The starting design is a 78-residue minibinder modelled against a DUF4352 domain-containing protein from Amycolatopsis.

Target: MARQSVDTQQVTLTGTDAGGTSPTAEGDIVDTGGTVFLLVSNTGASPATVTVQSQATYYGLDVEDLAVSVPAGATRAIGPLITEPFGFPASDANYKRAFVDYTGTVADLKRSVLSLT

Starting binder: SSAVLYFIFYDGDGNRIGTPEQNVPFSDDDELLRAIMEFFISGANELLDEVDDEEFADLIREARDKVEELLEEFDRHH

Predicted starting complex, target first:
Amino acid sequence: MARQSVDTQQVTLTGTDAGGTSPTAEGDIVDTGGTVFLLVSNTGASPATVTVQSQATYYGLDVEDLAVSVPAGATRAIGPLITEPFGFPASDANYKRAFVDYTGTVADLKRSVLSLT
Amino acid sequence: SSAVLYFIFYDGDGNRIGTPEQNVPFSDDDELLRAIMEFFISGANELLDEVDDEEFADLIREARDKVEELLEEFDRHH
């Protein structure tokens, strides 16, 4: 099983379906950008956590991952997914993309990756 | 329905800079997306008040200006 590459949906002037699909336990690969965000809804009865992995260091120390709680019944809009802290460097096959991890009952989550521009 | 909007940046020192979480109501996807665009703009303006690095500030302004343009077009179609 491998991470799922999630397409970025451009917000359009005539409407955008932000309902999304369920992630898997393997997590996602998503685009980064100054107006890119992750929309997550939890329709289940148990809390979940969404973690955007940081690929940055500061003075040789790893910058902390961005972990966001999504309680039962909640929706979170997480972003912007800024390339500098979250995106992989040019030496990586995932250049400028980020890894997102999910804990909890992933079948009860729906997510979309949206760009405002 | 309602959503909690979450806006966080990392500064050049590795600290998280963000705005307070905001709970916004919405009845459809358009209202949610509009609320997200407004929240991005507000968060960008707050961050600009604190950022000293001009290169980073320019990136924030560019993103904000693009989202402002989209919001204006969005409102004209709705």

The binder's first strand pairs with a target strand, making backbone hydrogen bonds to Thr75, Ala77 and Gly79. The loop that follows reaches target Tyr58, Leu66, Pro85 and Phe86. The first helix covers target Phe37, Leu39 and Leu116, and the second runs past target Val11, Leu13 and Thr117.

All structures here are computed, and every effect on binding comes from a calculated interface score rather than an experiment. Each mutant alters the parent, meaning the best binder so far, which changes only when a mutant beats it.

What does Ala3Thr + Leu33Gln do to the starting design? Predicted affinity falls, and no reliable pose emerges. In the parent, strand residue Ala3 rests on target Thr75, and Leu33 in the first helix lies against target Val11 and Thr16. A polar amide may suit that helix site poorly, but either mutation could be responsible.

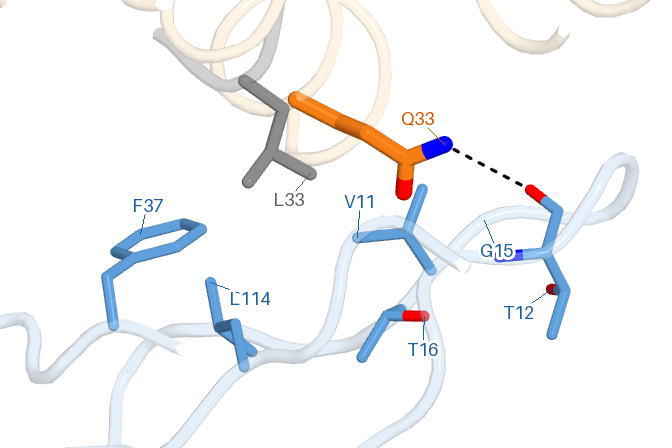
Leu33Gln near target Val11, Thr16 and Leu114, with the old side chain gray, the new one orange and target residues blue. The close-ups each come from a single predicted structure, whose polar contacts are dashed; the text follows the consensus of the predictions, so the two can differ.

Does Glu73Asp, in the second helix, make a difference? It is predicted to be neutral. The shorter acid still touches target Leu13, and the loss of binder Val67's contact with target Thr35 carries no evident cost.

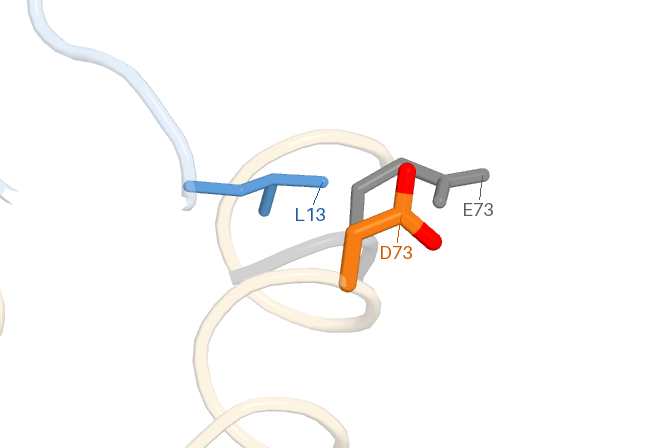
Glu73Asp beside target Leu13.

How does Ala3Gly + Phe7Trp + Phe9Met compare? It comes out about level in the prediction. Gly3 only grazes target Thr75, Trp7 keeps the strand's contact with target Pro80, and loop residue Met9 gives up target Ile82. Hydrogen bonds to target Tyr58, Glu64 and Ala77 also disappear, so the contacts do not explain the tie.

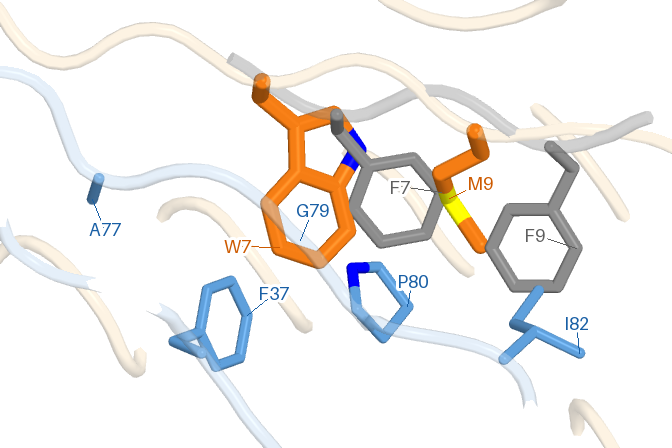
Phe7Trp and Phe9Met near target Pro80 and Ile82.

What follows from Arg16Glu + Asp30Pro + Ile36Gln? Predicted binding is weaker, and the binder cannot be placed with confidence. Loop residue Arg16 had bonded to the target's Asp65 backbone, Asp30 had hardly touched the target, and Ile36 had sat against target Phe37, Ala77 and Leu116. An acid near target acids, a proline in the first helix and an amide on a hydrophobic patch are all plausible liabilities.

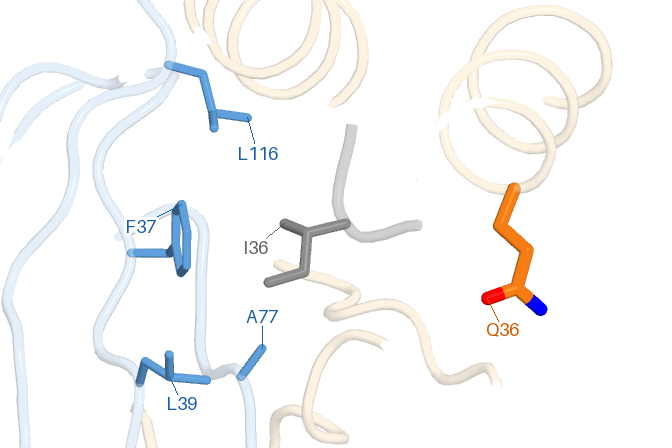
Ile36Gln, overlaid on the parent's pose, with target Phe37, Leu39, Ala77 and Leu116.

What about Tyr6Leu, in the pairing strand? Predicted affinity rises sharply, and this mutant becomes the parent. Tyr6 touched target Val68 and made a backbone hydrogen bond to Ala77. Leu6 keeps both, adding contact with target Ile78 and a backbone bond to Gly79. The smaller aliphatic side chain probably lets the strands close together, outweighing the loop's lost hydrogen bonds to target Tyr58 and Glu64.

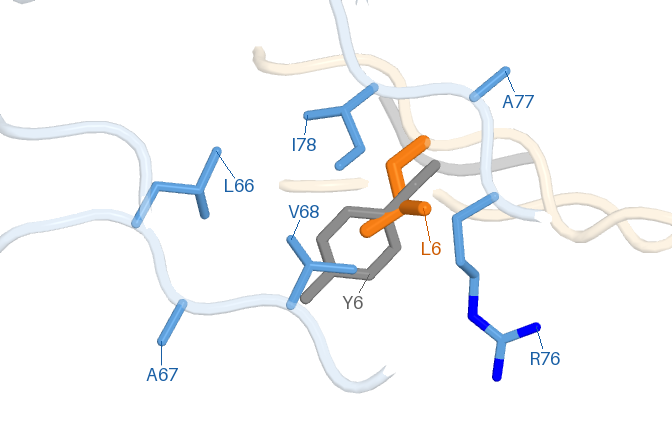
Tyr6Leu with target Val68, Ala77 and Ile78.

Where does Leu5Glu + Leu70Ile + His77Leu land? It comes out far behind in the prediction, without a dependable pose. Strand residue Leu5 had skimmed target Ala77, while in the second helix Leu70 met target Val11 and His77 met target Leu13 and Thr14. A charge beside the strand pairing may be costly, though it is not tested alone.

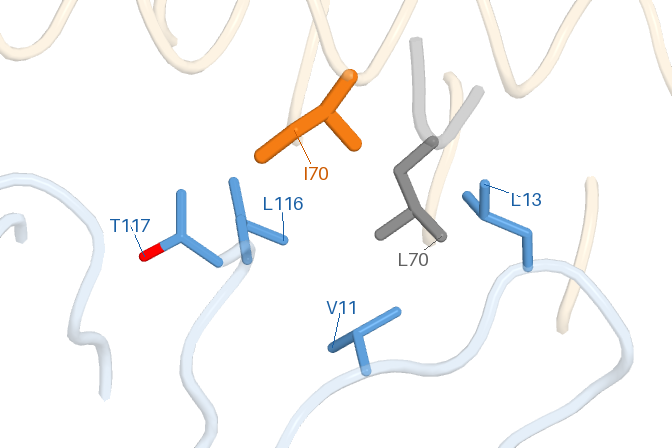
Leu70Ile near target Val11, Leu13 and Leu116.

How does Ala3Val + Leu33Ile fare? It is predicted to be strongly deleterious. Val3 adds target Arg76 to its Thr75 contact, and Ile33 adds target Val11 to Thr16. Farther away, the binder's loop loses packing against target Gly79 and Tyr58 and trades other contacts. Extra contacts at the mutated sites do not guarantee a better interface.

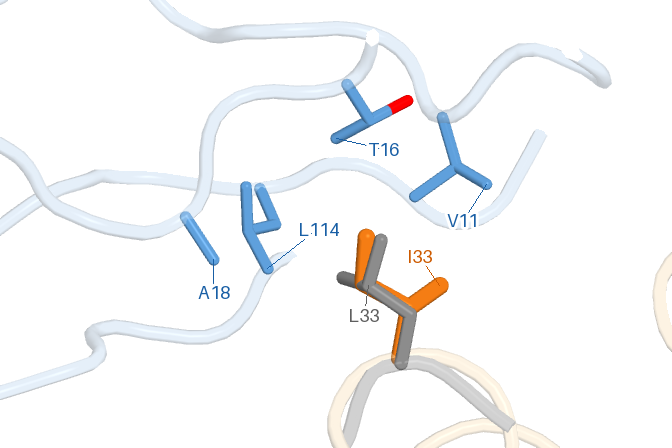
Leu33Ile among target Val11, Thr16, Ala18 and Leu114.

And Leu33Ile + Phe40Tyr + Lys66Gln? This mutant is superior by the score, and all three mutations are carried forward. Ile33 again reaches target Val11. In the same helix, Tyr40 keeps the ring's contacts with target Thr35, Phe37, Pro80 and Leu116 and adds a hydrogen bond to the Gly34 backbone, presumably through its hydroxyl. Gln66 in the second helix touches target Thr117, as lysine did. The new bond is an attractive explanation, but is not isolated. Since Ile33 is compatible with a gain, Val3 becomes the likelier culprit in the previous mutant.

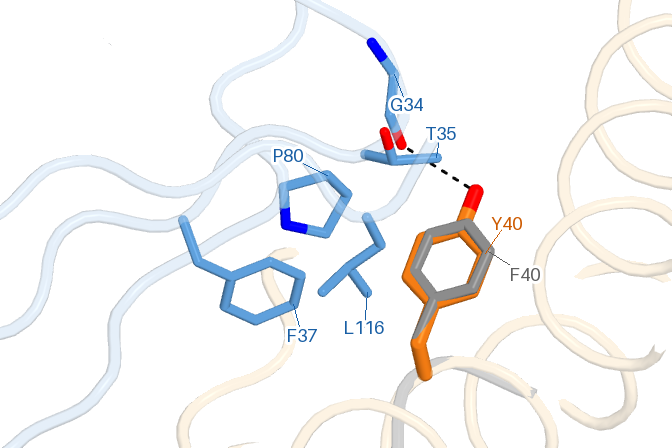
Phe40Tyr with target Gly34, Thr35, Phe37, Pro80 and Leu116.

What is the effect of Ile8Phe + Leu70Phe? Predicted binding is weaker. Just past the strand, Ile8 nestles against target Leu66, Ile78, Gly79 and Phe86, whereas Phe8 retains only Leu66 and the backbone bond to Gly79. Phe70 spreads from target Val11 to Thr12 and Leu13, which apparently does not compensate.

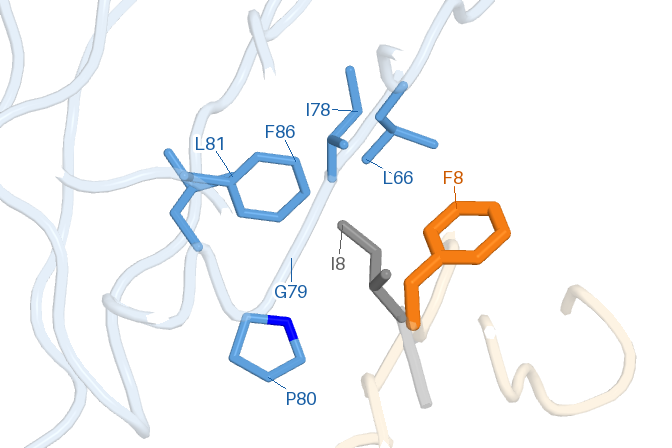
Ile8Phe near target Leu66, Ile78, Gly79 and Phe86.

How does Leu6Met + Tyr10Arg perform? It is inferior by the score. Met6 preserves the backbone bonds and the contact with target Val68, but loses Arg76 and Ile78. In the loop, Arg10 keeps target Pro85 and gains Val63, while giving up Ile82 and Phe86. Both mutations shed hydrophobic packing, so both may contribute.

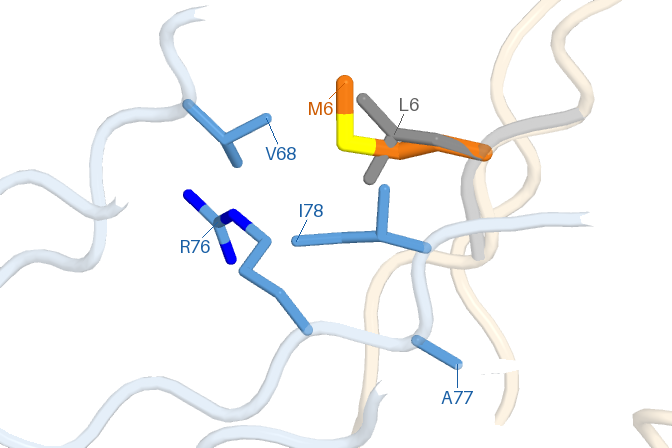
Leu6Met with target Val68, Arg76 and Ile78.

What happens with Leu5Ile + Glu73Arg? The pair is predicted to be beneficial and joins the parent. Ile5 sits against target Ala77, which leucine only brushed, and Arg73 has as little contact with target Leu13 as glutamate had. Binder Tyr10 gains a hydrogen bond to the target's Pro80 backbone, and Ile33 reaches target Leu114. Beta-branched isoleucine suits a strand and may steady this one, although arginine could also help against this acidic target.

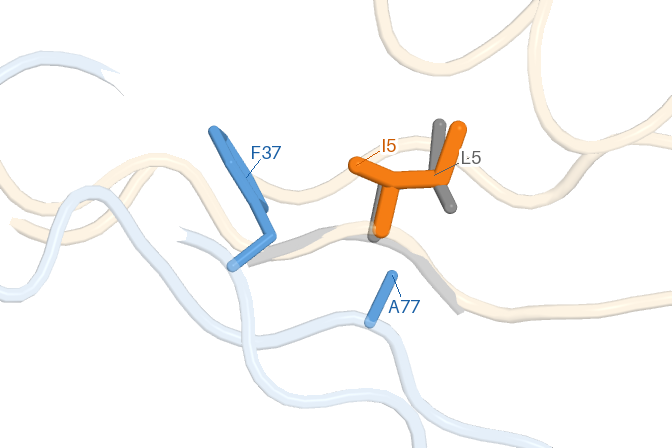
Leu5Ile beside target Phe37 and Ala77.

What does Asn15Phe do in the loop? Predicted affinity falls steeply, and no trustworthy pose remains. Asn15 had rested on target Tyr58. Asparagine can adopt turn conformations that are unfavorable for phenylalanine, so the mutation may distort the loop, or the ring may simply be too large.

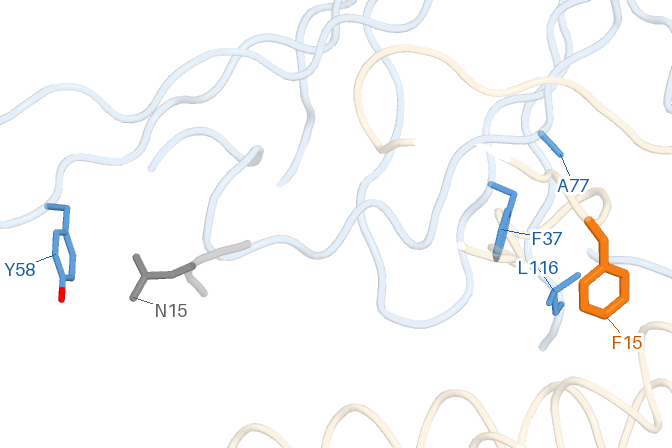
Asn15Phe, overlaid on the parent's pose, with target Tyr58, Phe37, Ala77 and Leu116.

How does Gln66Lys + Leu70Lys turn out? It comes out behind in the prediction. Lys66 keeps the contact with target Thr117, and Lys70 stays on target Val11 while adding hydrogen bonds to the Val11 and Leu116 backbones. However, binder Tyr10 loses its bond to target Pro80, and Ile33 leaves target Ala18. The new bonds may not repay the cost of drawing a charge out of water.

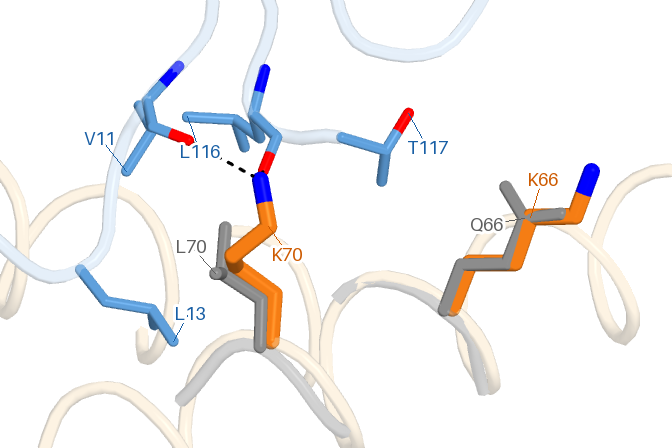
Leu70Lys and Gln66Lys near target Val11, Leu116 and Thr117.

What comes of Ala3Val + Ile8Phe + Leu32Met? Predicted binding is much weaker. Val3 again adds target Arg76, and Met32 in the first helix firms up a faint contact with target Leu39. Phe8 loses packing on target Gly79, binder Tyr10 loses its Pro80 bond, and Ile33 pulls away from target Ala18 and Leu114. Val3 and Phe8 have each appeared in an earlier losing mutant, so both are suspect.

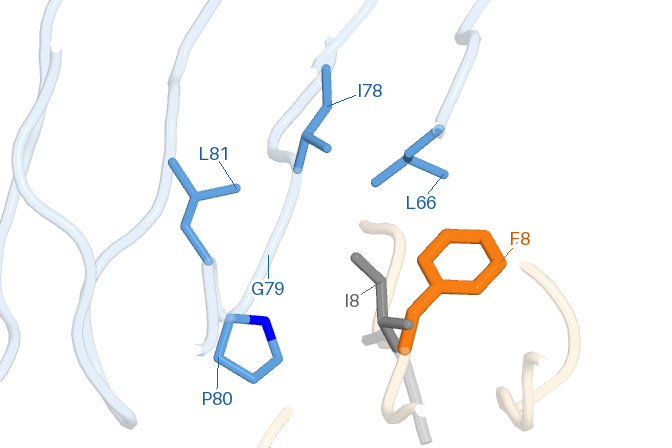
Ile8Phe with target Leu66, Ile78, Gly79 and Pro80.

Where does Leu6Gln + Met37Tyr + Phe74Met stand? It is far inferior by the score, and its pose is uncertain. The parent sets Leu6 against target Val68 and Ile78, Met37 of the first helix against target Leu116, and Phe74 of the second against target Leu13. A polar residue at position 6 probably suits its hydrophobic neighbors badly, but the helix mutations may share the blame.

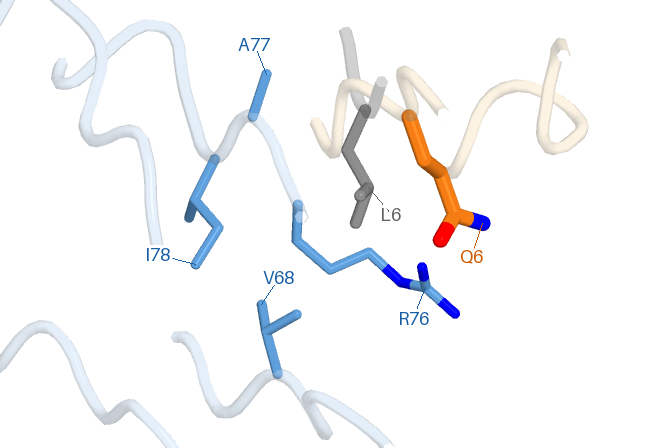
Leu6Gln near target Val68, Ala77 and Ile78.

What about Ile8Phe + Leu70Lys? This pairing is predicted to be highly deleterious. Phe8 trades packing on target Gly79 for Val68 and Ile78, and Lys70 bonds to the target's Val11 and Thr117 backbones. Meanwhile the loop loosens: binder Tyr10 loses its bond to target Pro80, and Arg16 loses target Glu64 and Leu66.

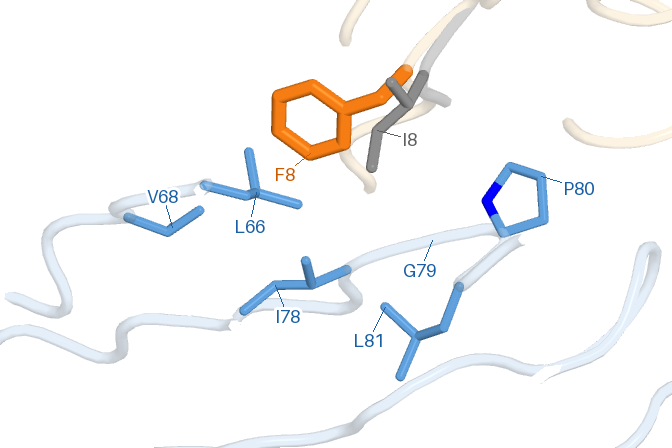
Ile8Phe among target Leu66, Val68, Ile78 and Gly79.

How does Phe7Leu + Ile8Pro + Gln66Lys compare? Predicted affinity is essentially unchanged. Leu7 touches target Phe37 in place of Pro80, and Lys66 stays on target Thr117. Pro8 has no amide hydrogen and loses the backbone bond to target Gly79, yet it fits against Leu66, Ile78 and Gly79. Compact shape may matter more here than that bond. The tolerance of Lys66 also points toward Lys70 as the problem in Gln66Lys + Leu70Lys.

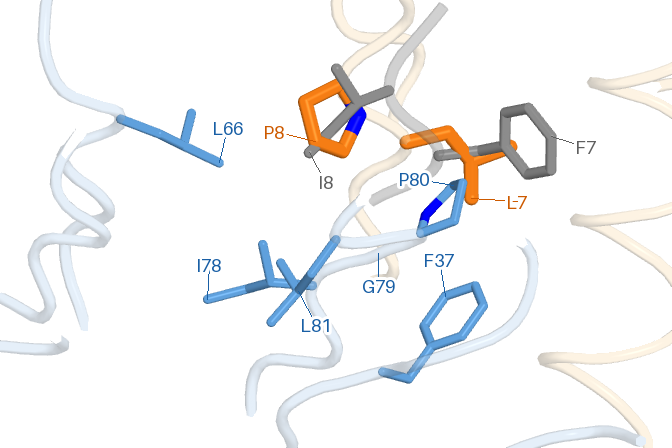
Ile8Pro and Phe7Leu with target Phe37, Leu66, Ile78, Gly79 and Pro80.

What does Ile8Phe do by itself? It comes out far behind in the prediction, so this mutation alone is enough for a large loss. The ring reaches target Val68 and Ile78 but no longer lies against Gly79, and binder Tyr10 and Arg16 lose their bonds to the target's Pro80 and Glu64 backbones. Its bulk probably pushes the loop out of position.

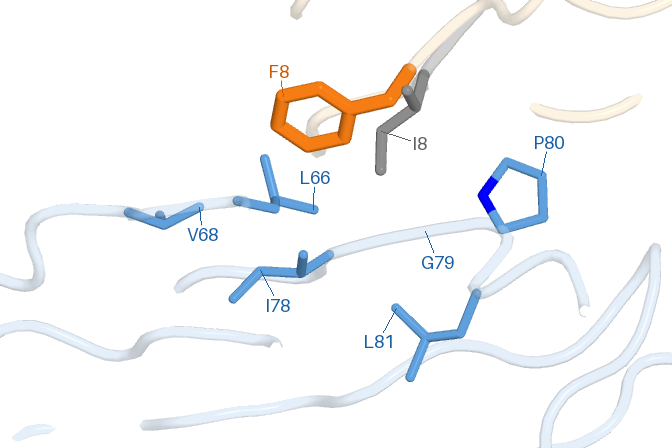
Ile8Phe near target Leu66, Val68, Ile78, Gly79 and Pro80.

And Ile8Phe + Asp49Ala? Predicted binding is again much weaker. Position 49, in the first helix, has no lasting target contact as either residue. Phe8 makes the same contacts as it does alone and the same loop bonds vanish, so it likely accounts for the drop.

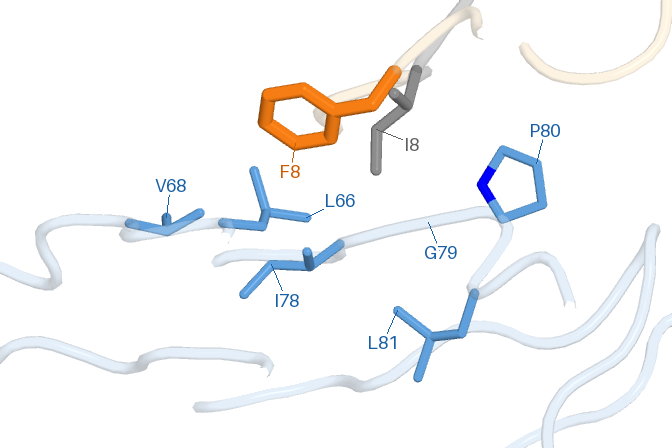
Ile8Phe with target Leu66, Val68, Ile78 and Gly79.

The best design carries Leu5Ile + Tyr6Leu + Leu33Ile + Phe40Tyr + Lys66Gln + Glu73Arg. It has a confidently modelled interface and is far superior to the start by the score.

Final binder: SSAVILFIFYDGDGNRIGTPEQNVPFSDDDELIRAIMEFYISGANELLDEVDDEEFADLIREARDQVEELLERFDRHH

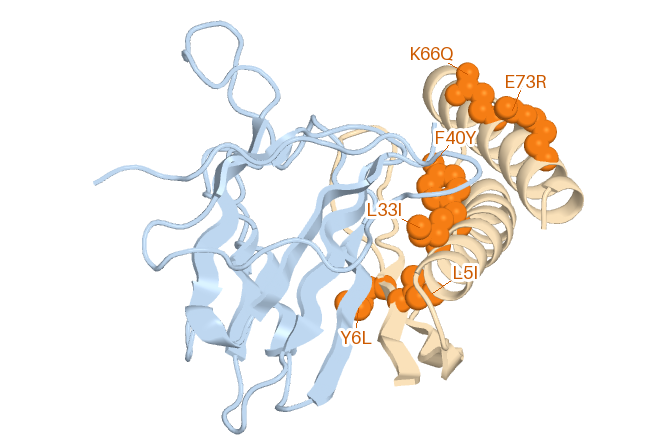
The final complex, with the target pale blue, the binder pale orange and side chains that differ from the start as orange spheres.

Against this target, the predictions favor a binder strand paired with target residues 75 to 79 and lined with modest aliphatic side chains. The clearest preference is leucine at binder position 6, facing target Val68 and Ile78. Isoleucine fits at 5, and position 8 needs something compact, with isoleucine retained and proline tolerated in combination. In the loop, the predictions favor keeping Tyr10 on target Ile82, Pro85 and Phe86, Asn15 on target Tyr58, and Arg16 on the target's Glu64 and Asp65 backbone.

In the helices, the favored design sets hydrophobic residues at 33, 36, 37, 70 and 74 against target Val11, Leu13, Phe37, Leu39, Leu114 and Leu116, with Tyr40 both packing and bonding to target Gly34. Positions 7, 66 and 73 appear more forgiving. The predictions argue most firmly against phenylalanine at 8 or 15. On evidence from combined mutations only, they also disfavor beta-branched residues at 3, lysine at 70, and polar replacements at 5, 6, 33 and 36.